Reshaping a Minibinder for a Response Regulator Domain

The surface this binder covers consists of a helix, adjoining strands and a long loop on a response regulatory domain-containing protein from Chloroflexota.

The target sequence is: MSIQKPPMDRTRIVIVDDQRELADMLSHVLTDEGYDVTVCSDGREAMRCVKDKQPAALILDVMMPETDGFEVLRQLRNDPAGRKLPVVLMSAAWRSHEKQRHIGTTLDIAPTVVLPKPFELAELDRCLRQLGVAPHQIA

The starting binder, a helical protein of 74 residues, is: SIKEKLDKVMEKVEKLLEEVDPDDKEKIKKLLEFGEETDDEDDIFFIFILLFIILASFDDEKDFREALEIYKEL

In silico complex, binder last:
């Protein structure tokens, strides 16, 4: 009979994206990396998801047909629960990915990194690291 | 025309420069300078996204909605 160890605190991520297949794939990949992932497929419920889960980061898609992702971002930044919350903002494809690096610096008042689609997992990992987010929180 | 729409949104952000910390102000000024100089459509769309990130952080719903209406015309 083994002694049960306390569960480790996994870094919580909320994904807001109504494209079910993409959101499920991202959730699977990030869970395998050690994150605790919740998918919020209705952008109108994004603030409730954020308040309920208190995540360390939000992955937000601006290309949602029923909900404007920029309006979600605005609601987030004007609420104390989301004012400083790191955000990876997924956007439409670019013709040249290299150019966005010159402008993509996060602001102190709005820690947001833009991630154009399509992207590789290494690019998502880099965005999260730039925001100071890792799979396991260490004190 | 797309550049003219970008200029209108940049003007809204320029009004906010006095409300931001010096480090953020300098980053925003560099963004606005790039927006004035570029004619590349991919750059212009990227700049719009960054301007929306900035506008979203301020309690000025009117300017945010006007900027969003301009963007949707693209």
């Amino acid at each position: 009979m083994s002694i049960q160890k306390p569960p480790m605190d996994r870094t919580r991520i909320v994904i807001v994206d109504d494209q079910r297949e993409l959101a499920d794939m991202l959730s699977h990949v990030l869970t395998d990396e050690g994150y605790d992932v919740t998918v919020c497929s209705d952008g109108r419920e994004a603030m409730r998801c954020v308040k309920d889960k208190q995540p360390a980061a939000l992955i937000l898609d601006v290309m949602m047909p029923e909900t404007d992702g920029f309006e979600v971002l605005r609601q987030l930044r004007n609420d104390p629960a989301g004012r400083k919350l790191p955000v990876v903002l997924m956007s439409a494809a670019w013709r040249s990915h290299e150019k966005q690096r010159h402008i993509g610096t996060t602001l102190d008042i709005a820690p947001t990194v833009v991630l154009p689609k399509p992207f590789e997992l290494a690019e998502l990992d880099r965005c999260l690291r730039q925001l100071g987010v890792a799979p396991h929180q260490i004190a | 025309s797309i550049k003219e729409k970008l200029d209108k949104v940049m003007e809204k952000v320029e009004k906010l420069l006095e409300e931001v910390d010096p480090d953020d102000k300098e980053k925003i000024k560099k963004l606005l300078e790039f927006g004035e100089e570029t004619d590349d459509e991919d750059d212009i769309f990227f700049i719009f996204i960054l301007l929306f990130i900035i506008l979203a952080s301020f309690d000025d719903e009117k300017d945010f909605r006007e900027a969003l209406e301009i963007y949707k015309e693209l």

Every structure and outcome here is a computed view of the interface, with no laboratory measurement behind it. Each candidate carries replacements in the binder and is compared with the parent sequence, the best design so far.

The first candidate combines A56H, F64L and L68T. Ala56 rests against target Leu73 and Arg74, Phe64 against target Phe70, Glu71 and Arg74, and Leu68 against target Asp68. Carrying these replacements, the binder is severely impaired in predicted binding. No reliable complex emerges. Histidine may crowd the site that alanine fills, though the other changes could also contribute.

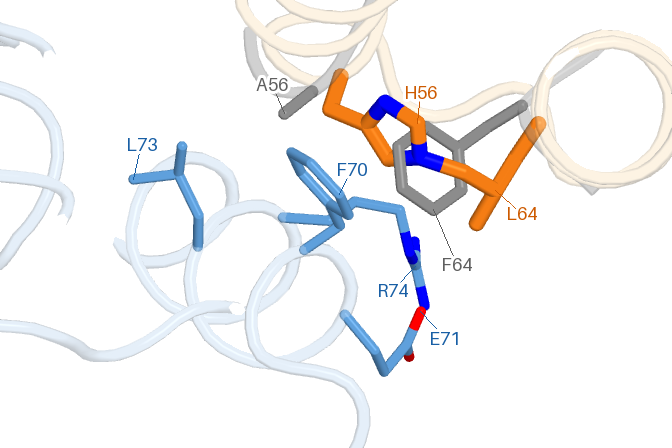
A56H and F64L beside target Phe70, Glu71, Leu73 and Arg74, with old side chains gray, new ones orange and target residues blue. In every panel, a dashed line is a polar contact in that particular model; some don't hold up in repeat predictions, and the text doesn't count them.

D24N alters an aspartate that touches target Leu107 and hydrogen-bonds to the backbone of Asp108 and Ile109, close to the like charge of Asp108. The binder is now predicted to bind less readily. Asn24 finds no stable partner, so in this setting the lost hydrogen bonds apparently outweigh any relief from repulsion.

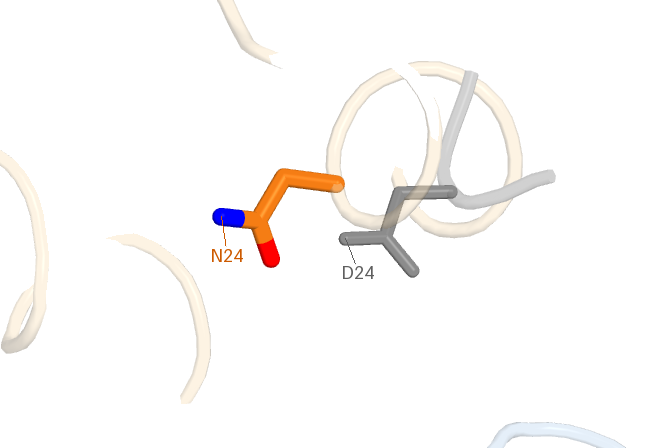
D24N, with the old binder laid onto the new pose and no target residue near enough to draw.

F52M replaces a ring in the binder's third helix that lies against target Phe70. Its effect is to boost predicted binding. Met52 keeps that contact, while target Arg74 gains a salt bridge to binder Asp59 and a hydrogen bond to the backbone of binder Phe58. The flexible methionine may let the end of the helix settle more closely. This candidate becomes the parent sequence.

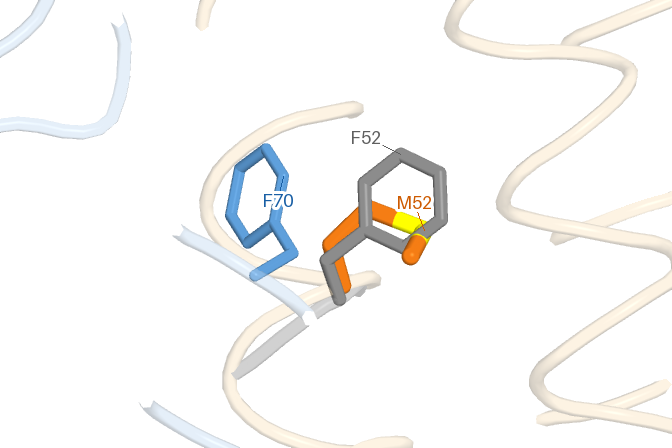
F52M beside target Phe70.

The next candidate joins D24N, F46Q and R65K. Asp24 bonds to the target backbone at Asp108 and Ile109, Phe46 contacts target Gln100 and Val114, and Arg65 pairs with target Glu71. Relative to the parent sequence, the set strengthens the modelled association. Asn24 now touches target Ile109 and bonds to the backbone of Ala110, Gln46 meets target Trp94, Ile103 and Leu107, and Lys65 stays against Glu71. Since D24N alone was unfavorable, its value seems to depend on the surrounding sequence. All three replacements are carried forward.

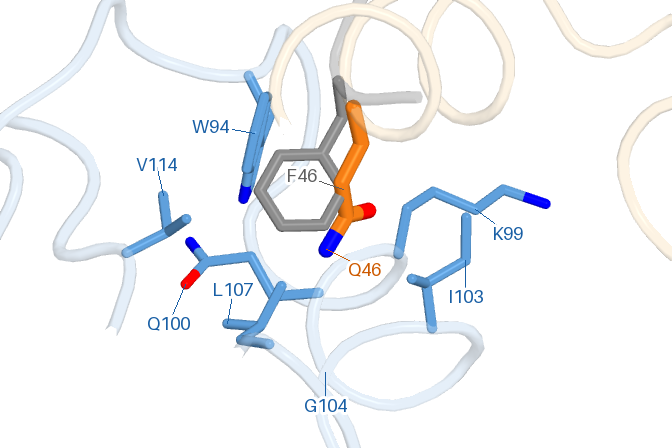
F46Q among target Trp94, Gln100, Ile103, Leu107 and Val114.

S57A removes the hydroxyl from a serine that only grazes target Arg77 and Arg83. Predicted binding is diminished. Ala57 is just as peripheral, but binder Asn24 loses its bond to target Ala110, and binder Lys27 its salt bridge to target Asp108. The local contacts do not explain these distant shifts.

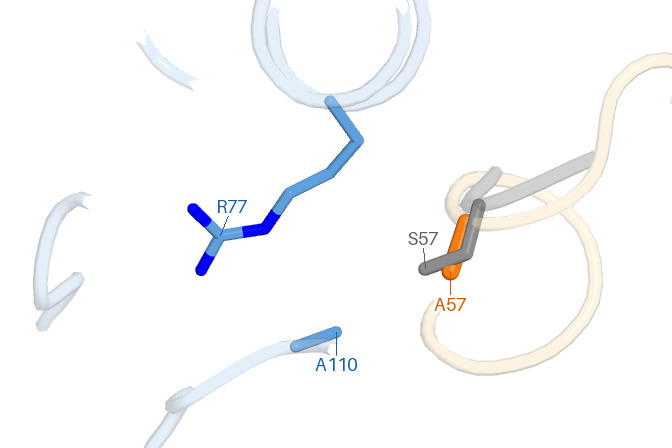
S57A near target Arg77 and Ala110.

N24K, L50V and Y71W come together. Asn24 holds target Ile109 and Ala110, Leu50 lies along target Leu107, Asp108 and Ile109, and Tyr71 touches target Phe70. With these replacements, the binder is impaired in computed binding. Lys24 keeps the backbone bond and Trp71 also reaches target Val62, but the shorter Val50 no longer touches Asp108, whose salt bridge to binder Lys27 also disappears. A looser hold on the loop is a plausible cause.

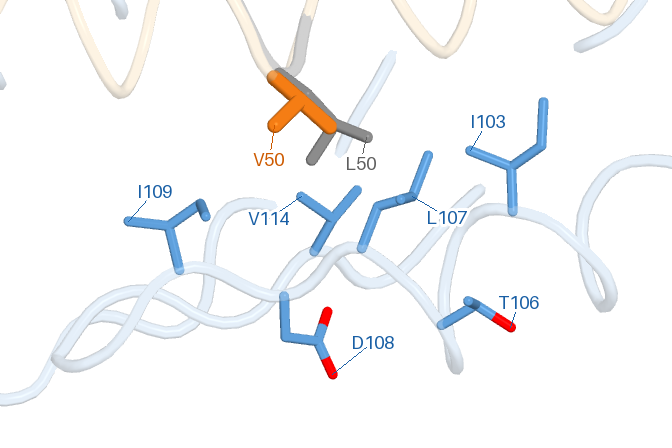
L50V beside target Leu107, Asp108 and Ile109.

Another candidate carries I47W, I53F and E61S. Ile47 brushes target Ile103, Ile53 sits among target Leu73, Leu89, Ile109 and Thr112, and Glu61 forms a salt bridge with target Arg74. The binder is now expected to bind far less readily, and it has no dependable placement. The larger rings may not fit, and serine cannot supply the glutamate's charge.

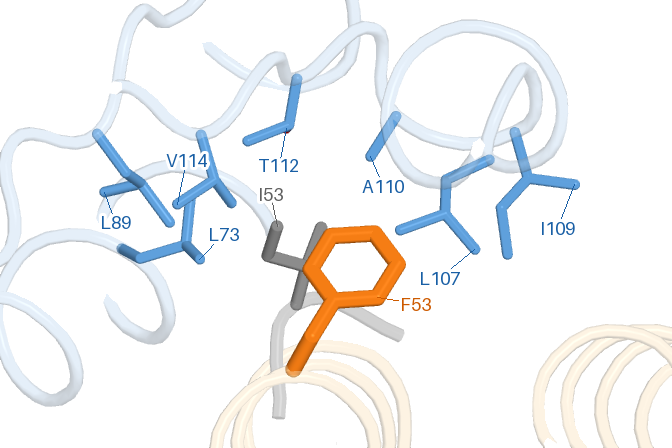
I53F among target Leu73, Leu89, Ile109 and Thr112.

E41R, D59L and K65T change three charged residues. Glu41 pairs with target Arg95, Asp59 lies at the fringe of target Asn78, and Lys65 touches target Glu71. Together they sharply reduce predicted binding. None of the new residues holds a stable contact, and binder Asn24 loses its grip on the loop. Placing arginine where glutamate faced Arg95 may turn attraction into repulsion.

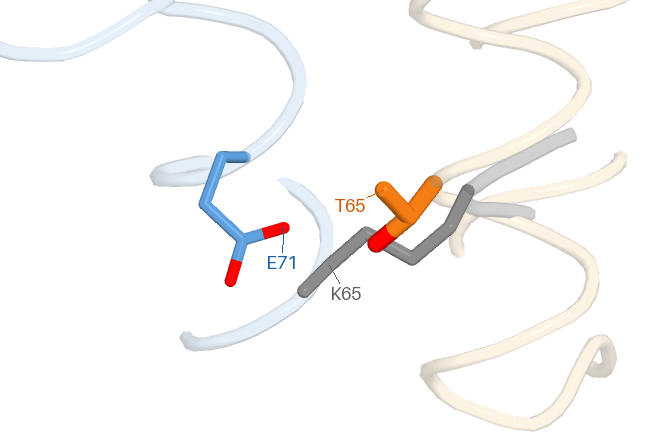
K65T near target Glu71.

The following candidate contains E41K, I53V and L68V. Glu41 pairs with target Arg95, Ile53 occupies its largely hydrophobic pocket, and Leu68 touches target Asp68 and Phe70. Relative to the parent sequence, these replacements weaken the modelled association. Lys41 forms no salt bridge, Val53 falls short of target Leu89, and Val68 loses Phe70. Charge reversal and thinner packing could both contribute.

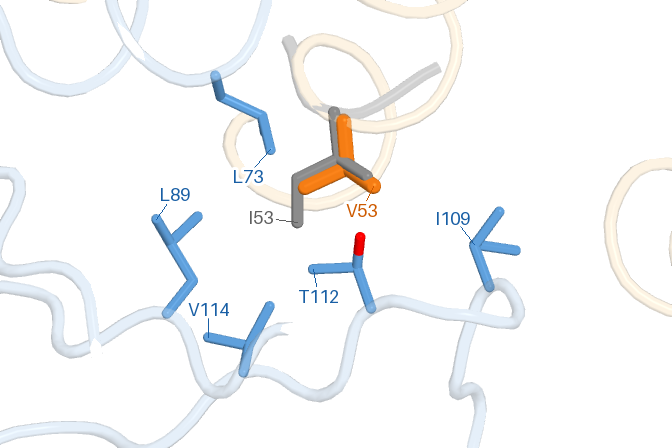
I53V with target Leu73, Leu89, Ile109 and Thr112.

I53L, A56Y and F64I all face the target's helix, where Ile53 touches Leu73, Ala56 touches Leu73 and Arg74, and Phe64 covers Phe70, Glu71 and Arg74. Predicted binding is greatly diminished, and no trustworthy pose remains. As in the first candidate, position 56 grows while position 64 loses its ring, so those effects cannot be separated.

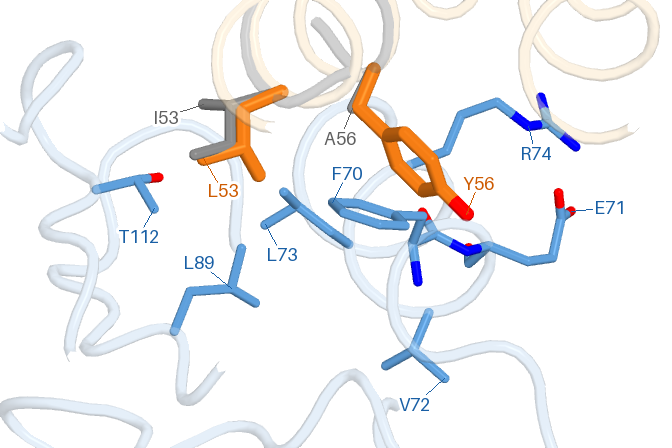
I53L and A56Y, laid onto the earlier design's pose, near target Phe70, Leu73, Arg74 and Leu89.

Next come N24L, E41Y and A56V, at residues that contact target Ile109 and Ala110, Arg95, and Leu73 and Arg74, respectively. Carrying them, the binder is severely impaired in predicted binding. Leu24 and Tyr41 find no lasting partners, while Val56 still touches Leu73 and Arg74. The loss of polar links to the loop may matter, as may extra bulk at position 56.

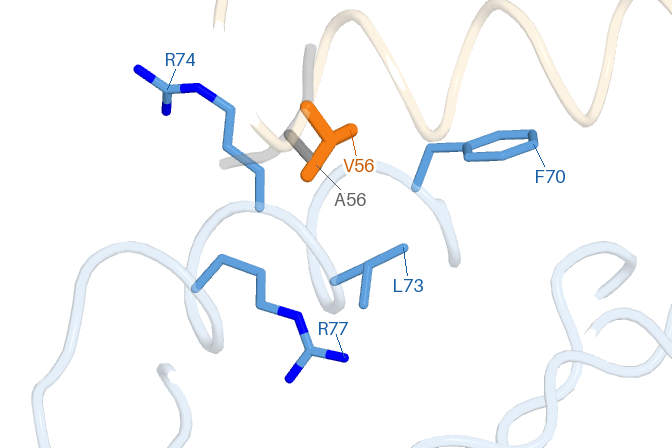
A56V beside target Phe70, Leu73, Arg74 and Arg77.

P22K, N24E and M52L replace a proline with no regular target contact, the asparagine bonded to target Ala110, and the methionine on target Phe70. The binder is now predicted to bind less readily. Lys22 remains unengaged and Leu52 keeps Phe70. Glu24 bonds instead to the backbone of target Asp108, bringing like charges together, which probably carries a cost.

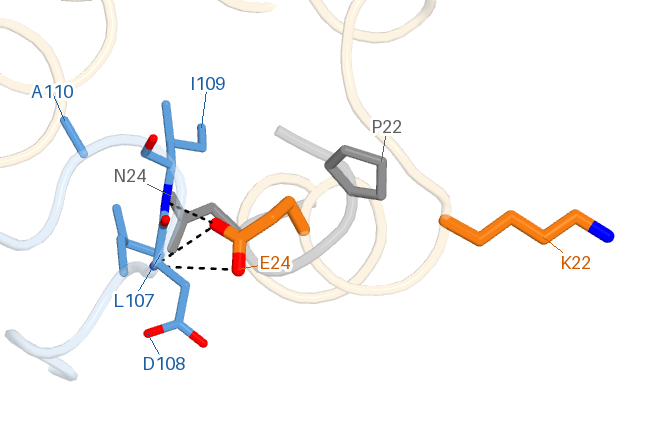
N24E and P22K, with target Leu107, Asp108, Ile109 and Ala110.

Q46F and K65R, both returns to starting residues, are combined with M52L. Gln46 touches target Trp94, Ile103 and Leu107, Lys65 touches target Glu71, and Met52 touches target Phe70. The combination reduces computed binding. Arg65 regains its salt bridge and Leu52 retains Phe70, but Phe46 trades Leu107 for target Gly104 and Val114. Binder Lys27 and Leu50 lose contacts with target Asp108, suggesting that the loop fits less well.

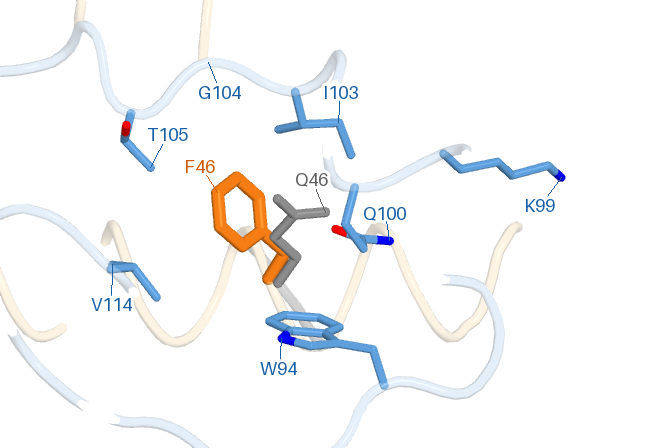
Q46F among target Trp94, Ile103, Gly104 and Val114.

N24Q, K27D and E61R form the next candidate. Asn24 bonds to target Ala110, while Lys27 and Glu61 form salt bridges with target Asp108 and Arg74, respectively. Relative to the parent sequence, the modelled association is greatly weakened. Gln24 shifts to Asp108, Asp27 disengages, and Arg61 sits near the like charge of Arg74. Reversing both charge pairs is the likeliest explanation.

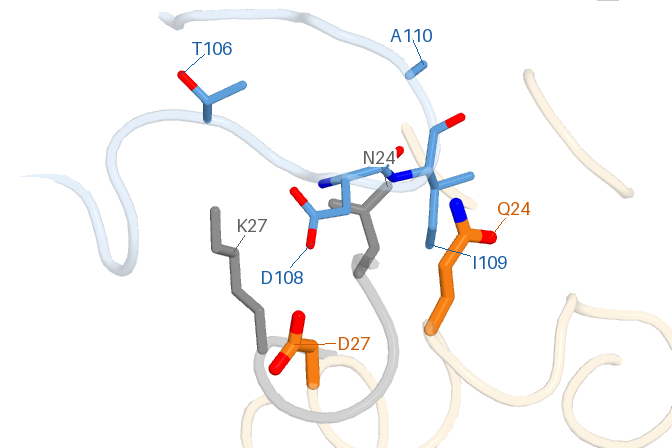
N24Q and K27D near target Thr106, Asp108, Ile109 and Ala110.

N24V, F34S and I53M alter the asparagine at target Ile109 and Ala110, the ring on target Ile103, and the isoleucine that reaches target Leu89. Predicted binding is much diminished. The binder adopts a different pose, with Val24 at target Trp94, Ser34 near target Glu120, and Met53 against target Leu22, Pro118 and Phe119. Changing several anchors at once may leave too little to specify the original placement.

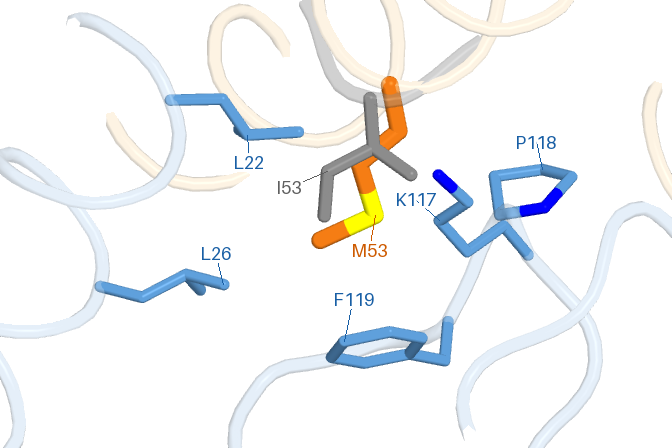
I53M, with the old binder laid onto the new pose, near target Leu22, Pro118 and Phe119.

F34Y, I54V and F58V act on residues that touch target Ile103, touch target Ile109 and skim target Asn78, respectively. Carrying them, the binder is improved in predicted binding. Each new residue keeps its predecessor's partner. Elsewhere, binder Lys27 gains a hydrogen bond to the backbone of target Thr106, and binder Glu41 both packs and hydrogen-bonds with target Trp94. A subtle reseating against the loop may be responsible, though no single replacement can be credited. This becomes the parent sequence.

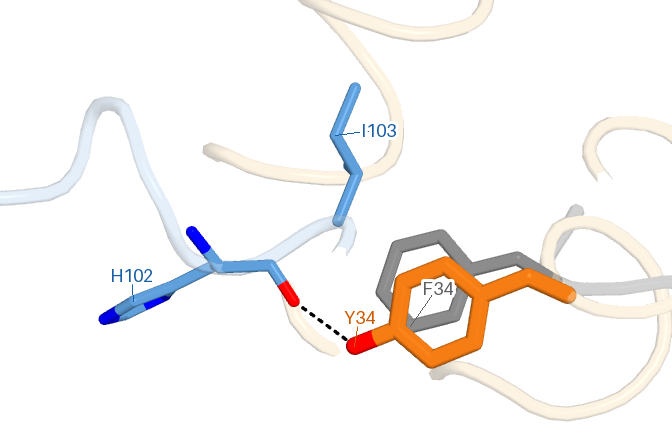
F34Y beside target His102 and Ile103.

I47M, D59L and F64Y change Ile47 on target Ile103, Asp59 at the edge of target Asn78, and Phe64 on target Phe70, Glu71 and Arg74. The binder is now expected to bind far less readily. Tyr64 bonds to the backbone of Phe70 but loses Glu71, Met47 and Leu59 make no lasting contact, and binder Asn24 releases the loop. The new hydrogen bond apparently cannot offset the losses.

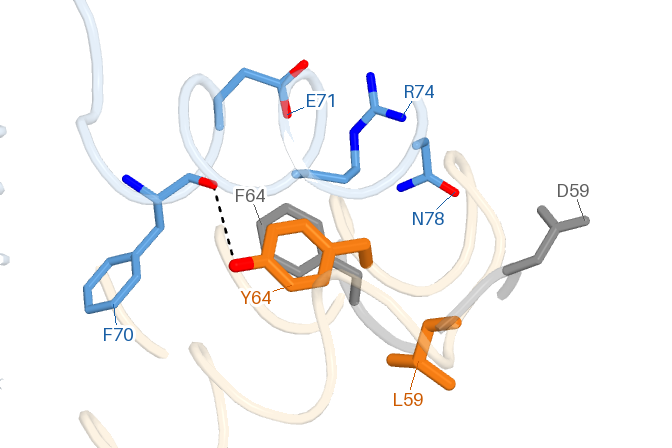
F64Y and D59L with target Phe70, Glu71, Arg74 and Asn78.

The best design overall carries D24N, F34Y, F46Q, F52M, I54V, F58V and R65K. Its interface is modelled with confidence, and its predicted binding is far better than that of the starting binder.

Its sequence is: SIKEKLDKVMEKVEKLLEEVDPDNKEKIKKLLEYGEETDDEDDIFQIFILLMIVLASVDDEKDFKEALEIYKEL

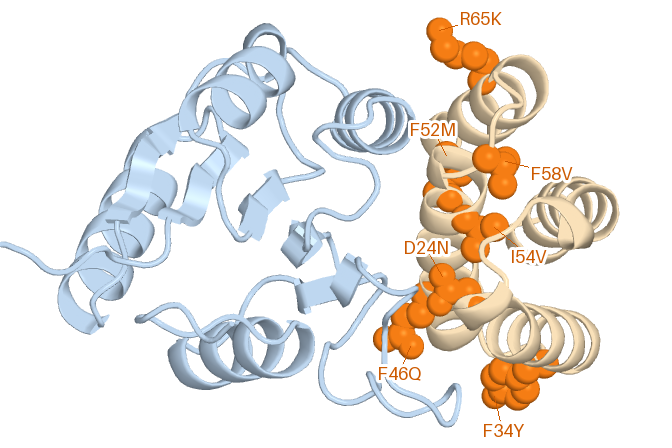
The final complex, with the target pale blue, the binder pale orange and side chains that differ from the start as orange spheres.

The predictions favor a closely fitted hydrophobic center: binder Ile53 among target Leu73, Leu89, Ile109 and Thr112, a small Ala56 against the target helix, and flexible Met52 with aromatic Phe64 on target Phe70. Along the target's loop, they favor Leu50 beside Leu107 and Ile109, a ring at position 34 on Ile103, and Asn24 bonded to the backbone when accompanied by Gln46 and Lys65. At the rim, they favor a positive Lys27 for target Asp108, Glu41 near target Trp94 and Arg95, and Glu61 beside target Arg74, along with polar Ser57 and Asp59.

The predictions argue against enlarging position 56, reshaping positions 53 or 64, and reversing the charges at positions 27, 41 or 61. Most of these preferences come from combined replacements, so they are firmer as a pattern than for any single residue.